The binder, an antibody Fv, covers a helical surface on a PE family protein from Prauserella, where acidic side chains lie among basic and nonpolar ones. The structures, and every gain, loss or tie reported here, are computational estimates rather than measurements.

Target: MDLETAEGLVAKADWIVDQLEEQATIARELTSTQPPAEDPGSVHFNNVAVRMFELGADNVKAQWEHARAIAEKLRKALNVYKESDEQAGTDVKNAGGGDGGGLYN

Starting design: VH: EVQLVESGGGLVQPGGSLRLSCAASGFTFSLYYMHWVRQAPGKGLEWVASIYLPTGSTYYADSVKGRFTISADTSKNTAYLQMNSLRAEDTAVYYCARDSLLDLSIYDALAYWGQGTLVTVSS VL: DIQMTQSPSSLSASVGDRVTITCRASQSISDYLAWYQQKPGKAPKLLIYSASSLQSGVPSRFSGSRSGTDFTLTISSLQPEDFATYYCQQNYFRPFTFGQGTKVEIK

Backbone model:
């Protein structure tokens, strides 16, 4: 796996975290729905819908946590890879001279 | 060890502006959410703003939206809170905080806090 | 917004007493609730996360539990250093809201 591919995977994981943040807002709003009318059928339908939206909100939150954990794991792996590459590049720079820089902040 | 140090608090008149800083050390700054939480004198805690450092995405409490801007400079490991159009009700100790452990954890509670910086908005 | 109603607002207890503080959420927040301790002039300190998990370095006399939307912080045997104000916080969805706080005073 090359560095460019690893950086791309990290960016995709972070994009997913941002998407799940937006979905969390929608999920929260949906859990506060009210029945369109007060008849028993409308109230029953709304109760079922709220239960389904609560399950969806829980799933969104869990997916958000998972995406963050994946992003963290990928970054830790990428940092180890970059430290090894910087060590090799530092050895080359010391022999040839020059100024180096990091690939990430 | 994780350290967060706030600075930039002080006395300012209503309608004024102030910029708070949160200097971070002891962790890889660019991996986390950073948060600002405030506490008015003798009152409870209120979440103010968050930034997701990997993407720069920002989130605000309704009470400050449009007036406050959270930002960060990853080269300086520092988060900022720009506070404009300040009001008396913005008087508080402002804490920066980092979310909890993300090492496969399923929680995001605030395990790391700075010691806070006081902002007083008064005539 | 998810409201967190904390009770009592204050209490007095003796060293060795069992202390219970409650927090009620206005809607389901699953287990996304944290408890913090704050001493005068200091930042909050995380005690409990995920409703019942003890943060590293926190004494085992602290515990948390959940029943539906009701959450409880228990100090099994109050110590002199536990004199503080305690806050709950939901971290399910933004805005992340806190309870009003419970001041625990030692008799």
């Amino acid at each position: 796996m090359d560095l460019e591919t690893a950086e791309g995977l990290v960016a995709k994981a972070d994009w997913i975290v941002d998407q799940l943040e937006e979905q969390a807002t929608i999920a929260r709003e949906l859990t506060s729905t009210q029945p369109p009318a007060e008849d028993p059928g409308s109230v029953h339908f709304n109760n079922v819908a709220v239960r389904m939206f609560e399950l969806g909100a829980d799933n969104v939150k869990a997916q958000w946590e998972h995406a963050r954990a994946i992003a963290e794991k990928l970054r830790k792996a990428l940092n180890v890879y970059k430290e090894s590459d910087e060590q090799a590049g530092t050895d080359v720079k010391n022999a040839g001279g020059g100024d180096g820089g990091g690939l990430y902040n | 060890e994780v350290q967060l140090v706030e600075s930039g608090g002080g006395l300012v008149q209503p309608g004024g502006s102030l910029r708070l800083s949160c200097a971070a050390s002891g962790f890889t700054f660019s991996l986390y959410y950073m948060h600002w939480v405030r506490q008015a004198p003798g009152k409870g805690l209120e979440w103010v703003a968050s930034i997701y450092l990997p993407t720069g995405s920002t989130y605000y409490a309704d009470s400050v939206k449009g007036r406050f801007t959270i930002s960060a400079d990853t080269s300086k490991n520092t988060a900022y809170l720009q506070m404009n159009s300040l009001r008396a009700e913005d008087t508080a100790v402002y804490y920066c905080a980092r979310d909890s452990l993300l090492d496969l954890s399923i929680y995001d509670a605030l395990a790391y806090w700075g010691q806070g910086t006081l902002v007083t908005v008064s005539s | 917004d998810i409201q967190m109603t904390q009770s009592p607002s204050s209490l007095s207890a003796s060293v060795g007493d069992r202390v219970t503080i409650t927090c009620r959420a206005s809607q389901s927040i699953s287990d996304y609730l944290a408890w913090y301790q704050q001493k005068p002039g200091k930042a909050p300190k995380l005690l409990i996360y995920s409703a019942s998990s003890l943060q590293s370095g926190v004494p085992s006399r602290f515990s948390g539990s959940r029943s539906g939307t009701d959450f409880t912080l228990t100090i099994s045997s109050l110590q002199p250093e536990d004199f503080a104000t305690y806050y709950c916080q939901q971290n399910y969805f933004r805005p992340f809201t806190f309870g009003q706080g419970t001041k625990v005073e030692i008799k």

Numbering runs sequentially along each chain. Residues marked heavy-chain or light-chain are the binder's, and the partners they touch are the target's.

## Variant 1: light-chain R94N

Light-chain Arg94 forms a salt bridge with target Glu21 and a backbone hydrogen bond to Arg28. Does R94N strengthen predicted binding over the starting design?

Result: No, predicted binding gets far weaker. No reliable pose emerges. Asparagine is short and neutral, so losing the salt bridge is the likely cause.

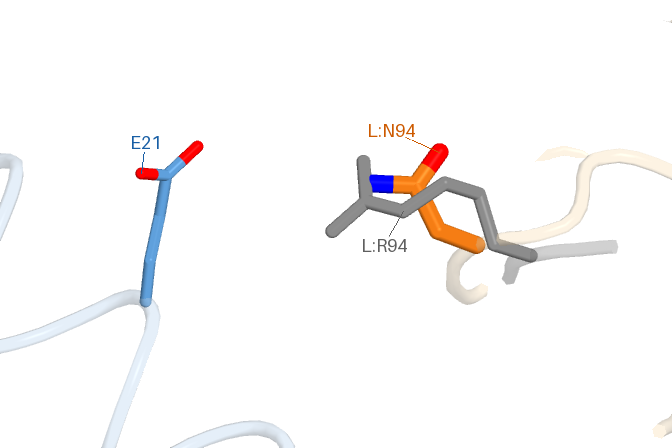
Light-chain R94N beside target Glu21, with the old side chain gray, the new one orange and target residues blue. Only one of the repeated predictions is pictured each time, with dashes for its possible hydrogen bonds; a bond that most other predictions lack is treated as absent in the text.

## Variant 2: light-chain S28Y

Light-chain Ser28, in CDR-L1, makes no lasting contact. True or false: S28Y is predicted to outperform the starting design.

Result: True, it is expected to outperform it, and becomes the best design so far. Tyrosine lies against target Glu54 and Asp58 and hydrogen-bonds to Asp58, apparently bridging a gap serine cannot. Elsewhere, heavy-chain Leu101 meets Arg68, while heavy-chain Asp108 loses its salt bridge to Lys61.

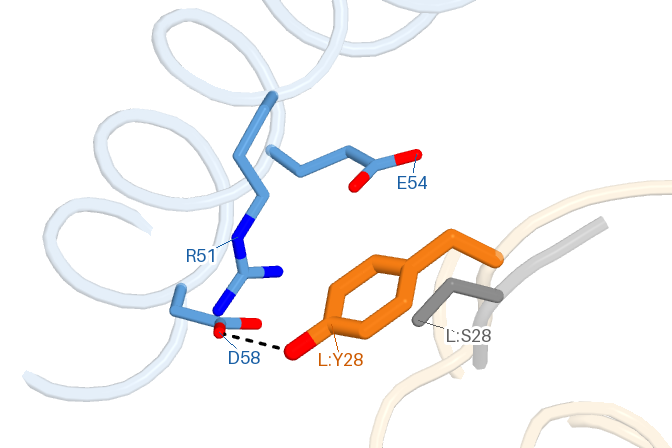
Light-chain S28Y with target Arg51, Glu54 and Asp58.

## Variant 3: light-chain Y28F

Y28F removes the hydroxyl from light-chain Tyr28, which touches target Glu54 and hydrogen-bonds to Asp58. Is this variant predicted to bind worse?

Result: Yes, worse in the prediction, so tyrosine stays. Phenylalanine keeps the packing but loses the hydrogen bond. Although light-chain Ser30 now bonds to Asp58, this acidic patch seems to prefer a ring that can donate a hydrogen bond itself.

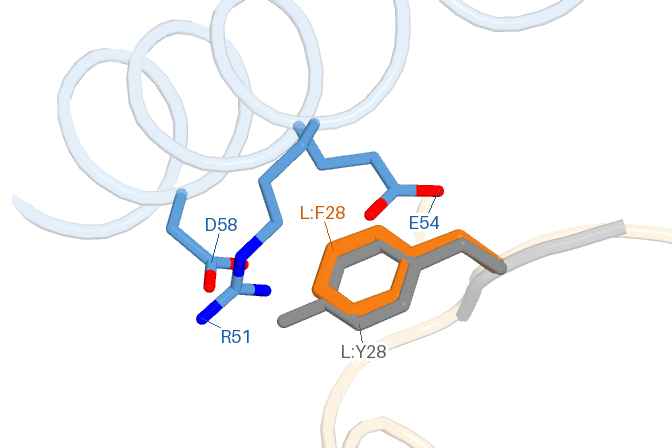
Light-chain Y28F with target Arg51, Glu54 and Asp58.

## Variant 4: heavy-chain P54I, light-chain N91G

Heavy-chain Pro54 rests on target Asp14 and Arg75, and light-chain Asn91 makes a backbone hydrogen bond to Lys61. Do these swaps improve predicted binding over the best design so far?

Result: No, predicted binding declines sharply, with no trustworthy pose. Removing proline and adding glycine can each loosen a loop, but the effects cannot be separated.

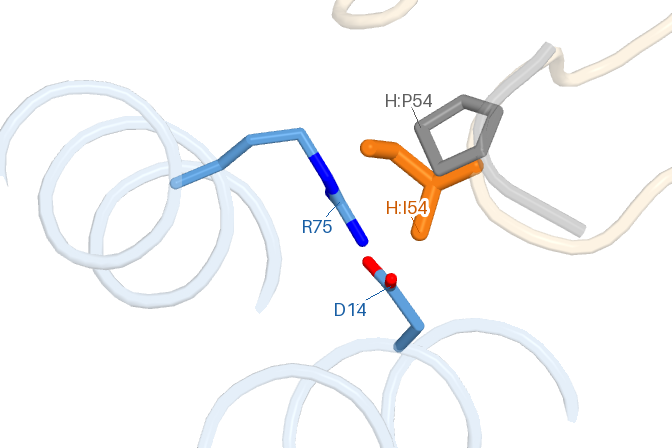
Heavy-chain P54I, laid onto the earlier pose, with target Asp14 and Arg75.

## Variant 5: heavy-chain Y33I

Heavy-chain Tyr33 hydrogen-bonds to target Glu21 and Trp64 and presses against Trp64 and Arg68. Is Y33I predicted to be better, worse or the same?

Result: Worse in the model, so tyrosine remains. Isoleucine preserves the packing but cannot make the hydrogen bonds, which probably explains the cost in this setting.

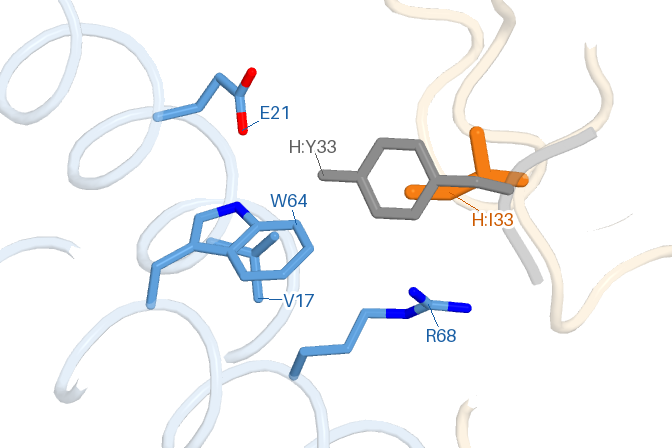
Heavy-chain Y33I with target Val17, Glu21, Trp64 and Arg68.

## Variant 6: heavy-chain L101T/L102I, light-chain F93K

Heavy-chain Leu101 touches target Arg68 and Leu102 grazes Glu72, while light-chain Phe93 covers Ala24, Ala27, Arg28 and Ala57. Do these swaps strengthen predicted binding?

Result: No, predicted binding gets much weaker. Heavy-chain Thr101 bonds to Glu72, heavy-chain Ile102 meets Ala69 and Glu72, and light-chain Lys93 pairs with Glu29. But the binder shifts, losing hydrogen bonds to Glu21, Asp14 and Thr31. Uncovering the nonpolar alanine patch may contribute.

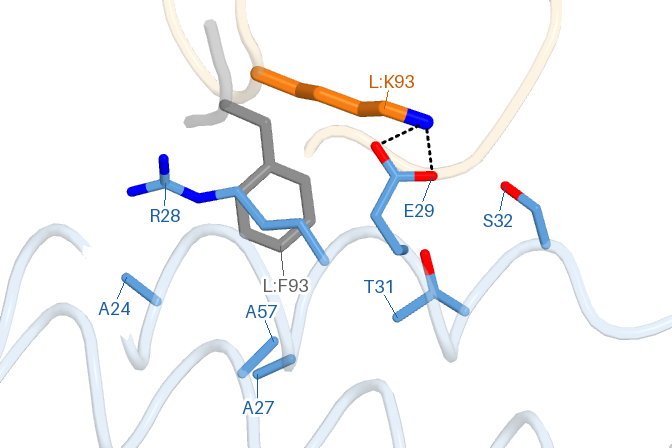
Light-chain F93K with target Ala24, Ala27, Arg28, Glu29 and Ala57.

## Variant 7: heavy-chain T55Y/I106S, light-chain R94I

Heavy-chain Thr55 touches target Asp14 and hydrogen-bonds to Asp18, heavy-chain Ile106 contacts Glu65, and light-chain Arg94 pairs with Glu21. True or false: this variant is predicted to outperform the best design so far.

Result: False, it is expected to underperform. Heavy-chain Tyr55 reaches Trp15 but gives up the Asp18 bond, and heavy-chain Ser106 loses contact. Light-chain Ile94 keeps the backbone bond to Arg28 without the salt bridge. Any of these losses could matter.

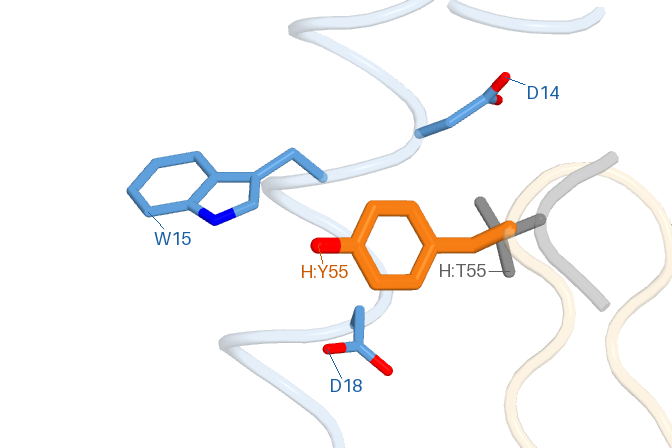
Heavy-chain T55Y with target Asp14, Trp15 and Asp18.

## Variant 8: heavy-chain L31E/Y33I/Y59H

Heavy-chain Leu31 leans on target Arg75, Tyr33 bonds to Glu21 and Trp64, and Tyr59 touches Glu21. Is this variant predicted to bind worse?

Result: No, it is predicted to bind about equally, and is not adopted. The new side chains retain the packing, though the hydrogen bonds from heavy-chain position 33 disappear. The pose moves, adding contacts with Arg68, Trp64 and Lys61 that may offset the cost Y33I shows alone.

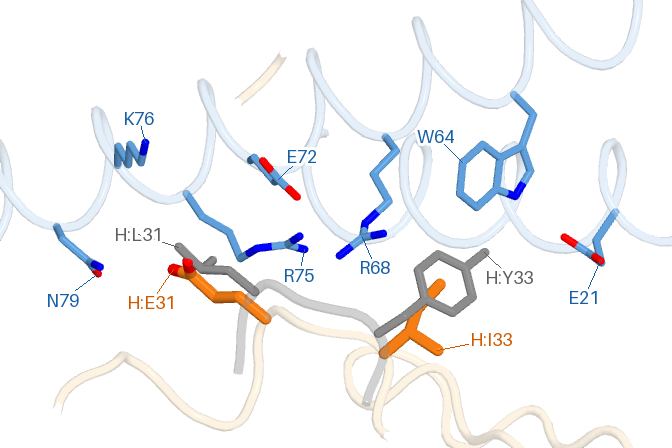
Heavy-chain Y33I and L31E with target Glu21, Trp64, Arg68 and Arg75.

## Variant 9: heavy-chain Y52M/L101P

Heavy-chain Tyr52 hydrogen-bonds to target Asp14 and sits on Val17, while heavy-chain Leu101 touches Arg68. Compared with the best design so far, does predicted binding improve?

Result: No, predicted binding falls steeply. Methionine only brushes Asp18, and proline only brushes Glu72. The binder shifts and heavy-chain Tyr33 loses its hydrogen bonds. The missing tyrosine hydroxyl or a reshaped CDR-H3 could be responsible.

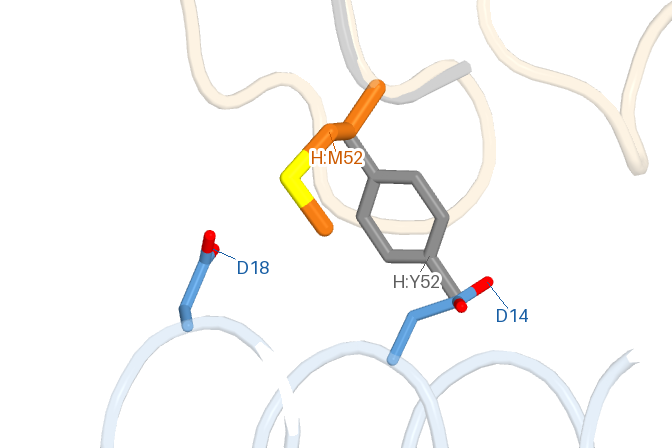
Heavy-chain Y52M with target Asp14 and Asp18, the old binder laid onto the new pose.

## Variant 10: heavy-chain D99L/L102E/L104G

In CDR-H3, heavy-chain Asp99 forms a salt bridge with target Arg68, Leu102 grazes Glu72, and Leu104 touches Ala69. Is this variant predicted to be better, worse or the same?

Result: Worse, as modelled. Heavy-chain Leu99 hardly reaches Arg68, and the other swapped positions hold no contact. In a shifted pose heavy-chain Asp108 pairs with Arg68 instead, apparently without making up for the losses.

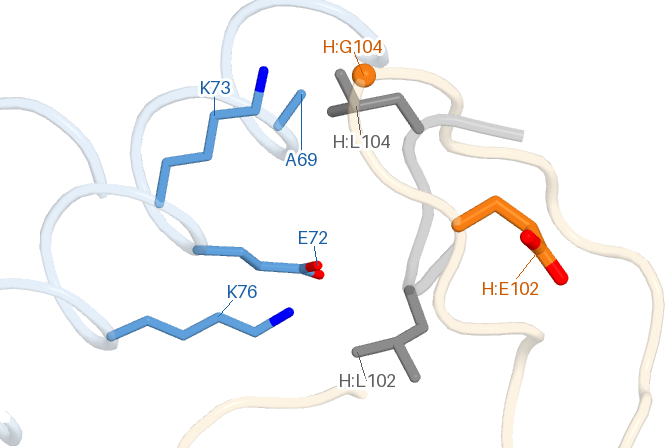
Heavy-chain L104G and L102E with target Ala69, Glu72, Lys73 and Lys76.

## Variant 11: light-chain Q27L/R94K

Light-chain Gln27 hydrogen-bonds to target Thr31, and light-chain Arg94 engages Glu21 and Arg28. Does Q27L/R94K strengthen predicted binding?

Result: Yes, predicted binding strengthens, and both swaps are carried forward. Leucine settles against Ser32, while lysine preserves the Glu21 salt bridge and the Arg28 backbone bond. Heavy-chain Asp108 regains Lys61, and heavy-chain Tyr107 meets Trp64 and Arg68. Neither swap can claim the gain alone, but the variants at light-chain position 94 all fit a preference for positive charge.

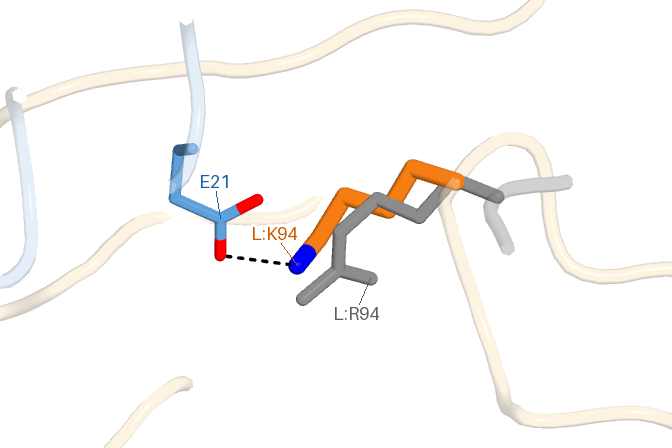
Light-chain R94K with target Glu21.

## Variant 12: heavy-chain L31P/L102G, light-chain Y28H

Heavy-chain Leu31 touches target Arg75, and heavy-chain Leu102 skims Glu72 and Lys76. Light-chain Tyr28 lies on Glu54 and bonds to Asp58. True or false: this variant is predicted to outperform the best design so far.

Result: True, it is expected to do better, and all three swaps are kept. Proline holds Arg75 and adds a backbone hydrogen bond to Arg68, while glycine makes no contact. Histidine, another ring that can donate a hydrogen bond, reproduces tyrosine's contacts. Which swap helps is unresolved.

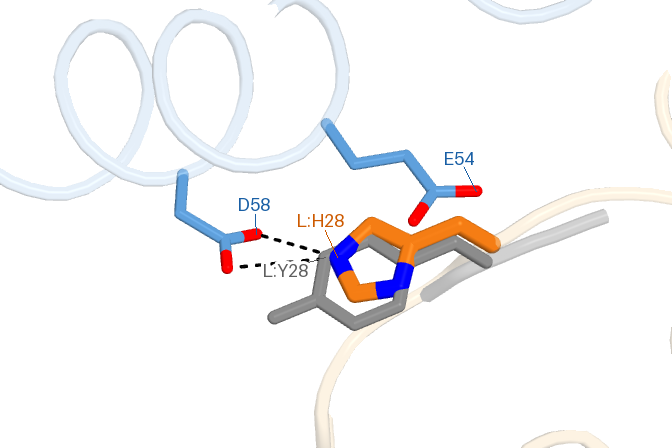
Light-chain Y28H with target Glu54 and Asp58.

## Variant 13: heavy-chain P31A

Heavy-chain Pro31 touches target Arg75 and bonds through its backbone to Arg68. Is P31A predicted to bind worse?

Result: No, about equally by prediction, and proline stays. Alanine keeps the Arg75 contact without the backbone bond, suggesting that neither that bond nor proline's ring is essential.

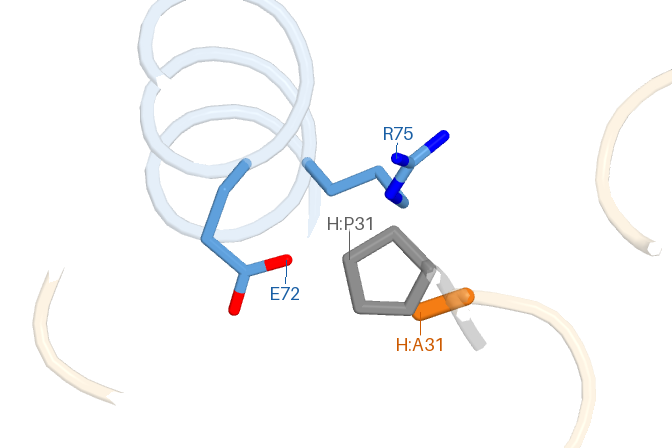
Heavy-chain P31A with target Glu72 and Arg75.

## Variant 14: heavy-chain I106S, light-chain S30Q/Y32N

Heavy-chain Ile106 now has no stable contact, and light-chain Ser30 grazes target Asp58. Light-chain Tyr32 lies against Lys61 and hydrogen-bonds to Glu65. Do these swaps improve predicted binding?

Result: No, predicted binding is on a par, so they are left out. Serine stays clear of the target, and asparagine scarcely reaches Lys61 and Glu65. Glutamine's contact with Asp58, plus gains at Ala69 and Val60, may compensate.

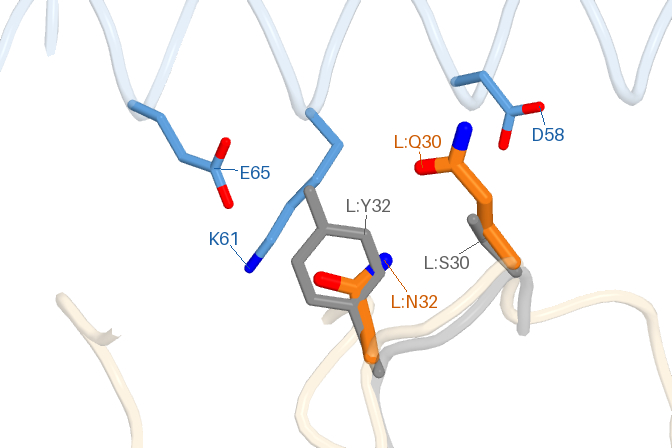
Light-chain Y32N and S30Q with target Asp58, Lys61 and Glu65.

## Variant 15: heavy-chain L104W

Heavy-chain Leu104 has no consistent target partner in the best design so far. Is L104W predicted to be better, worse or the same?

Result: About the same in the model, and leucine remains. Tryptophan finds no partner either, so its bulk presumably goes unused.

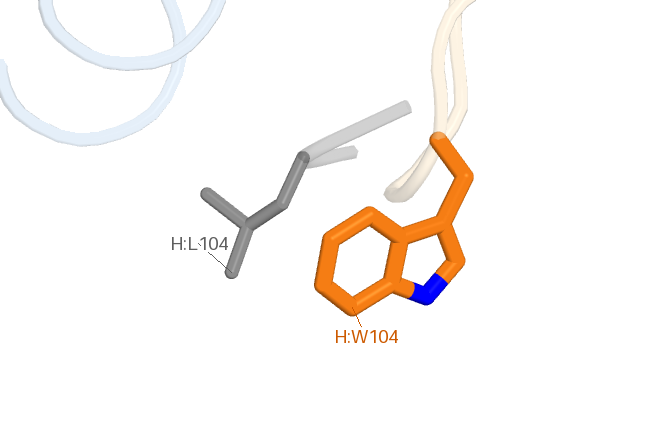
Heavy-chain L104W, the old binder laid onto the new pose, with no target residue close enough to draw.

## Variant 16: heavy-chain S57R/D108R, light-chain H28N

Heavy-chain Ser57 hydrogen-bonds to target Asp18, and heavy-chain Asp108 pairs with Lys61 and touches Trp64. Light-chain His28 engages Glu54 and Asp58. Do these swaps strengthen predicted binding?

Result: No, predicted binding gets far weaker, and the binder cannot be placed with confidence. Reversing the charge opposite Lys61 is a plausible cause, though no swap is isolated.

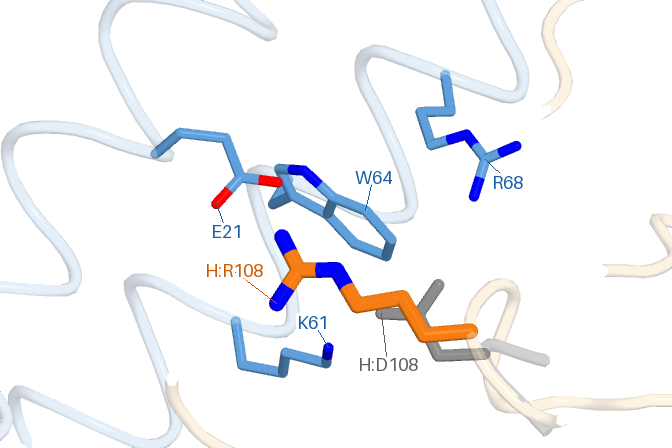
Heavy-chain D108R, laid onto the earlier pose, with target Glu21, Lys61, Trp64 and Arg68.

## Variant 17: heavy-chain F29L

Heavy-chain Phe29, in CDR-H1, has no steady hold on the target. True or false: F29L is predicted to outperform the best design so far.

Result: False, the two are expected to roughly tie, and phenylalanine stays. Leucine also remains off the interface, probably making this a harmless exchange of nonpolar side chains.

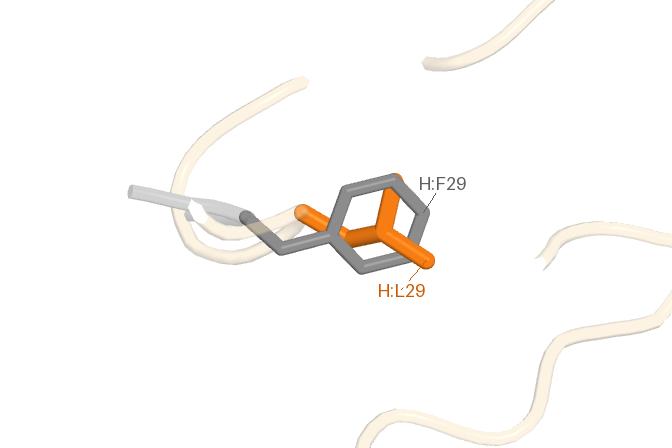
Heavy-chain F29L, with no target residue close enough to draw.

## Variant 18: heavy-chain P54N, light-chain Y92K

Heavy-chain Pro54 touches target Asp14 and Arg75. Light-chain Tyr92 lies on Ala57 and Lys61 and hydrogen-bonds to Asp58 and Lys61. Is this variant predicted to bind worse?

Result: Yes, far worse by prediction, with no dependable pose. Lysine replaces a well-connected ring with a positive charge near Lys61. Both variants lacking heavy-chain Pro54 fare badly, but each carries another swap.

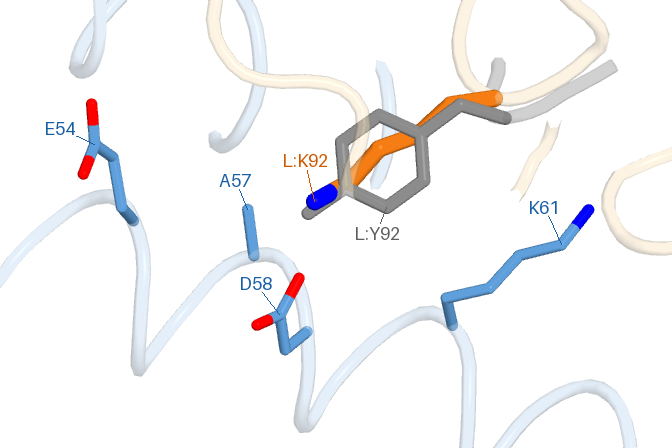
Light-chain Y92K, laid onto the earlier pose, with target Glu54, Ala57, Asp58 and Lys61.

## What the target wants

The best design overall is variant 12, carrying heavy-chain L31P/L102G and light-chain Q27L/S28H/R94K. It is predicted to bind far better than the start, with a confidently modelled interface.

Final design: VH: EVQLVESGGGLVQPGGSLRLSCAASGFTFSPYYMHWVRQAPGKGLEWVASIYLPTGSTYYADSVKGRFTISADTSKNTAYLQMNSLRAEDTAVYYCARDSLGDLSIYDALAYWGQGTLVTVSS VL: DIQMTQSPSSLSASVGDRVTITCRASLHISDYLAWYQQKPGKAPKLLIYSASSLQSGVPSRFSGSRSGTDFTLTISSLQPEDFATYYCQQNYFKPFTFGQGTKVEIK

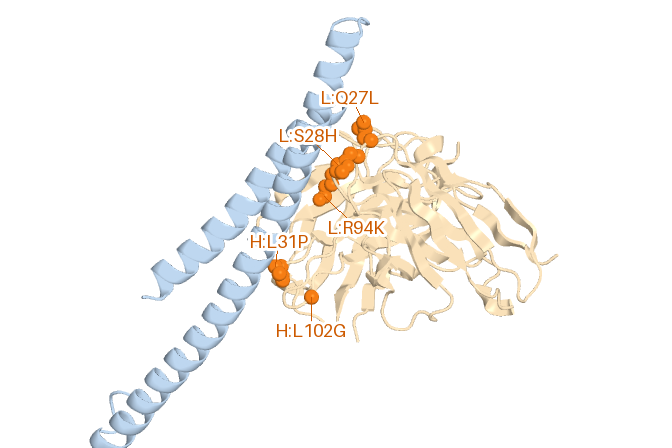
The final complex, target pale blue and binder pale orange, with side chains that differ from the start as orange spheres.

The predictions most clearly favor a positive side chain at light-chain 94 facing target Glu21, a hydrogen-bonding ring at light-chain 28 facing Asp58, and tyrosine at heavy-chain 33 between Glu21 and Trp64.

With less certainty, since the swaps come in groups, they favor keeping heavy-chain Tyr52, Pro54, Thr55 and Ser57 around target Asp14 and Asp18. The same goes for the acids at heavy-chain 99 and 108 opposite Arg68 and Lys61, and the aromatics at light-chain 92 and 93 over Ala57 and its neighbors. Heavy-chain 29, 31 and 104 tolerate the single swaps tried.

The predictions argue against neutralizing the partner of Glu21, stripping hydrogen-bond donors from rings that face the target's acids, and, more tentatively, placing positive charge near Lys61.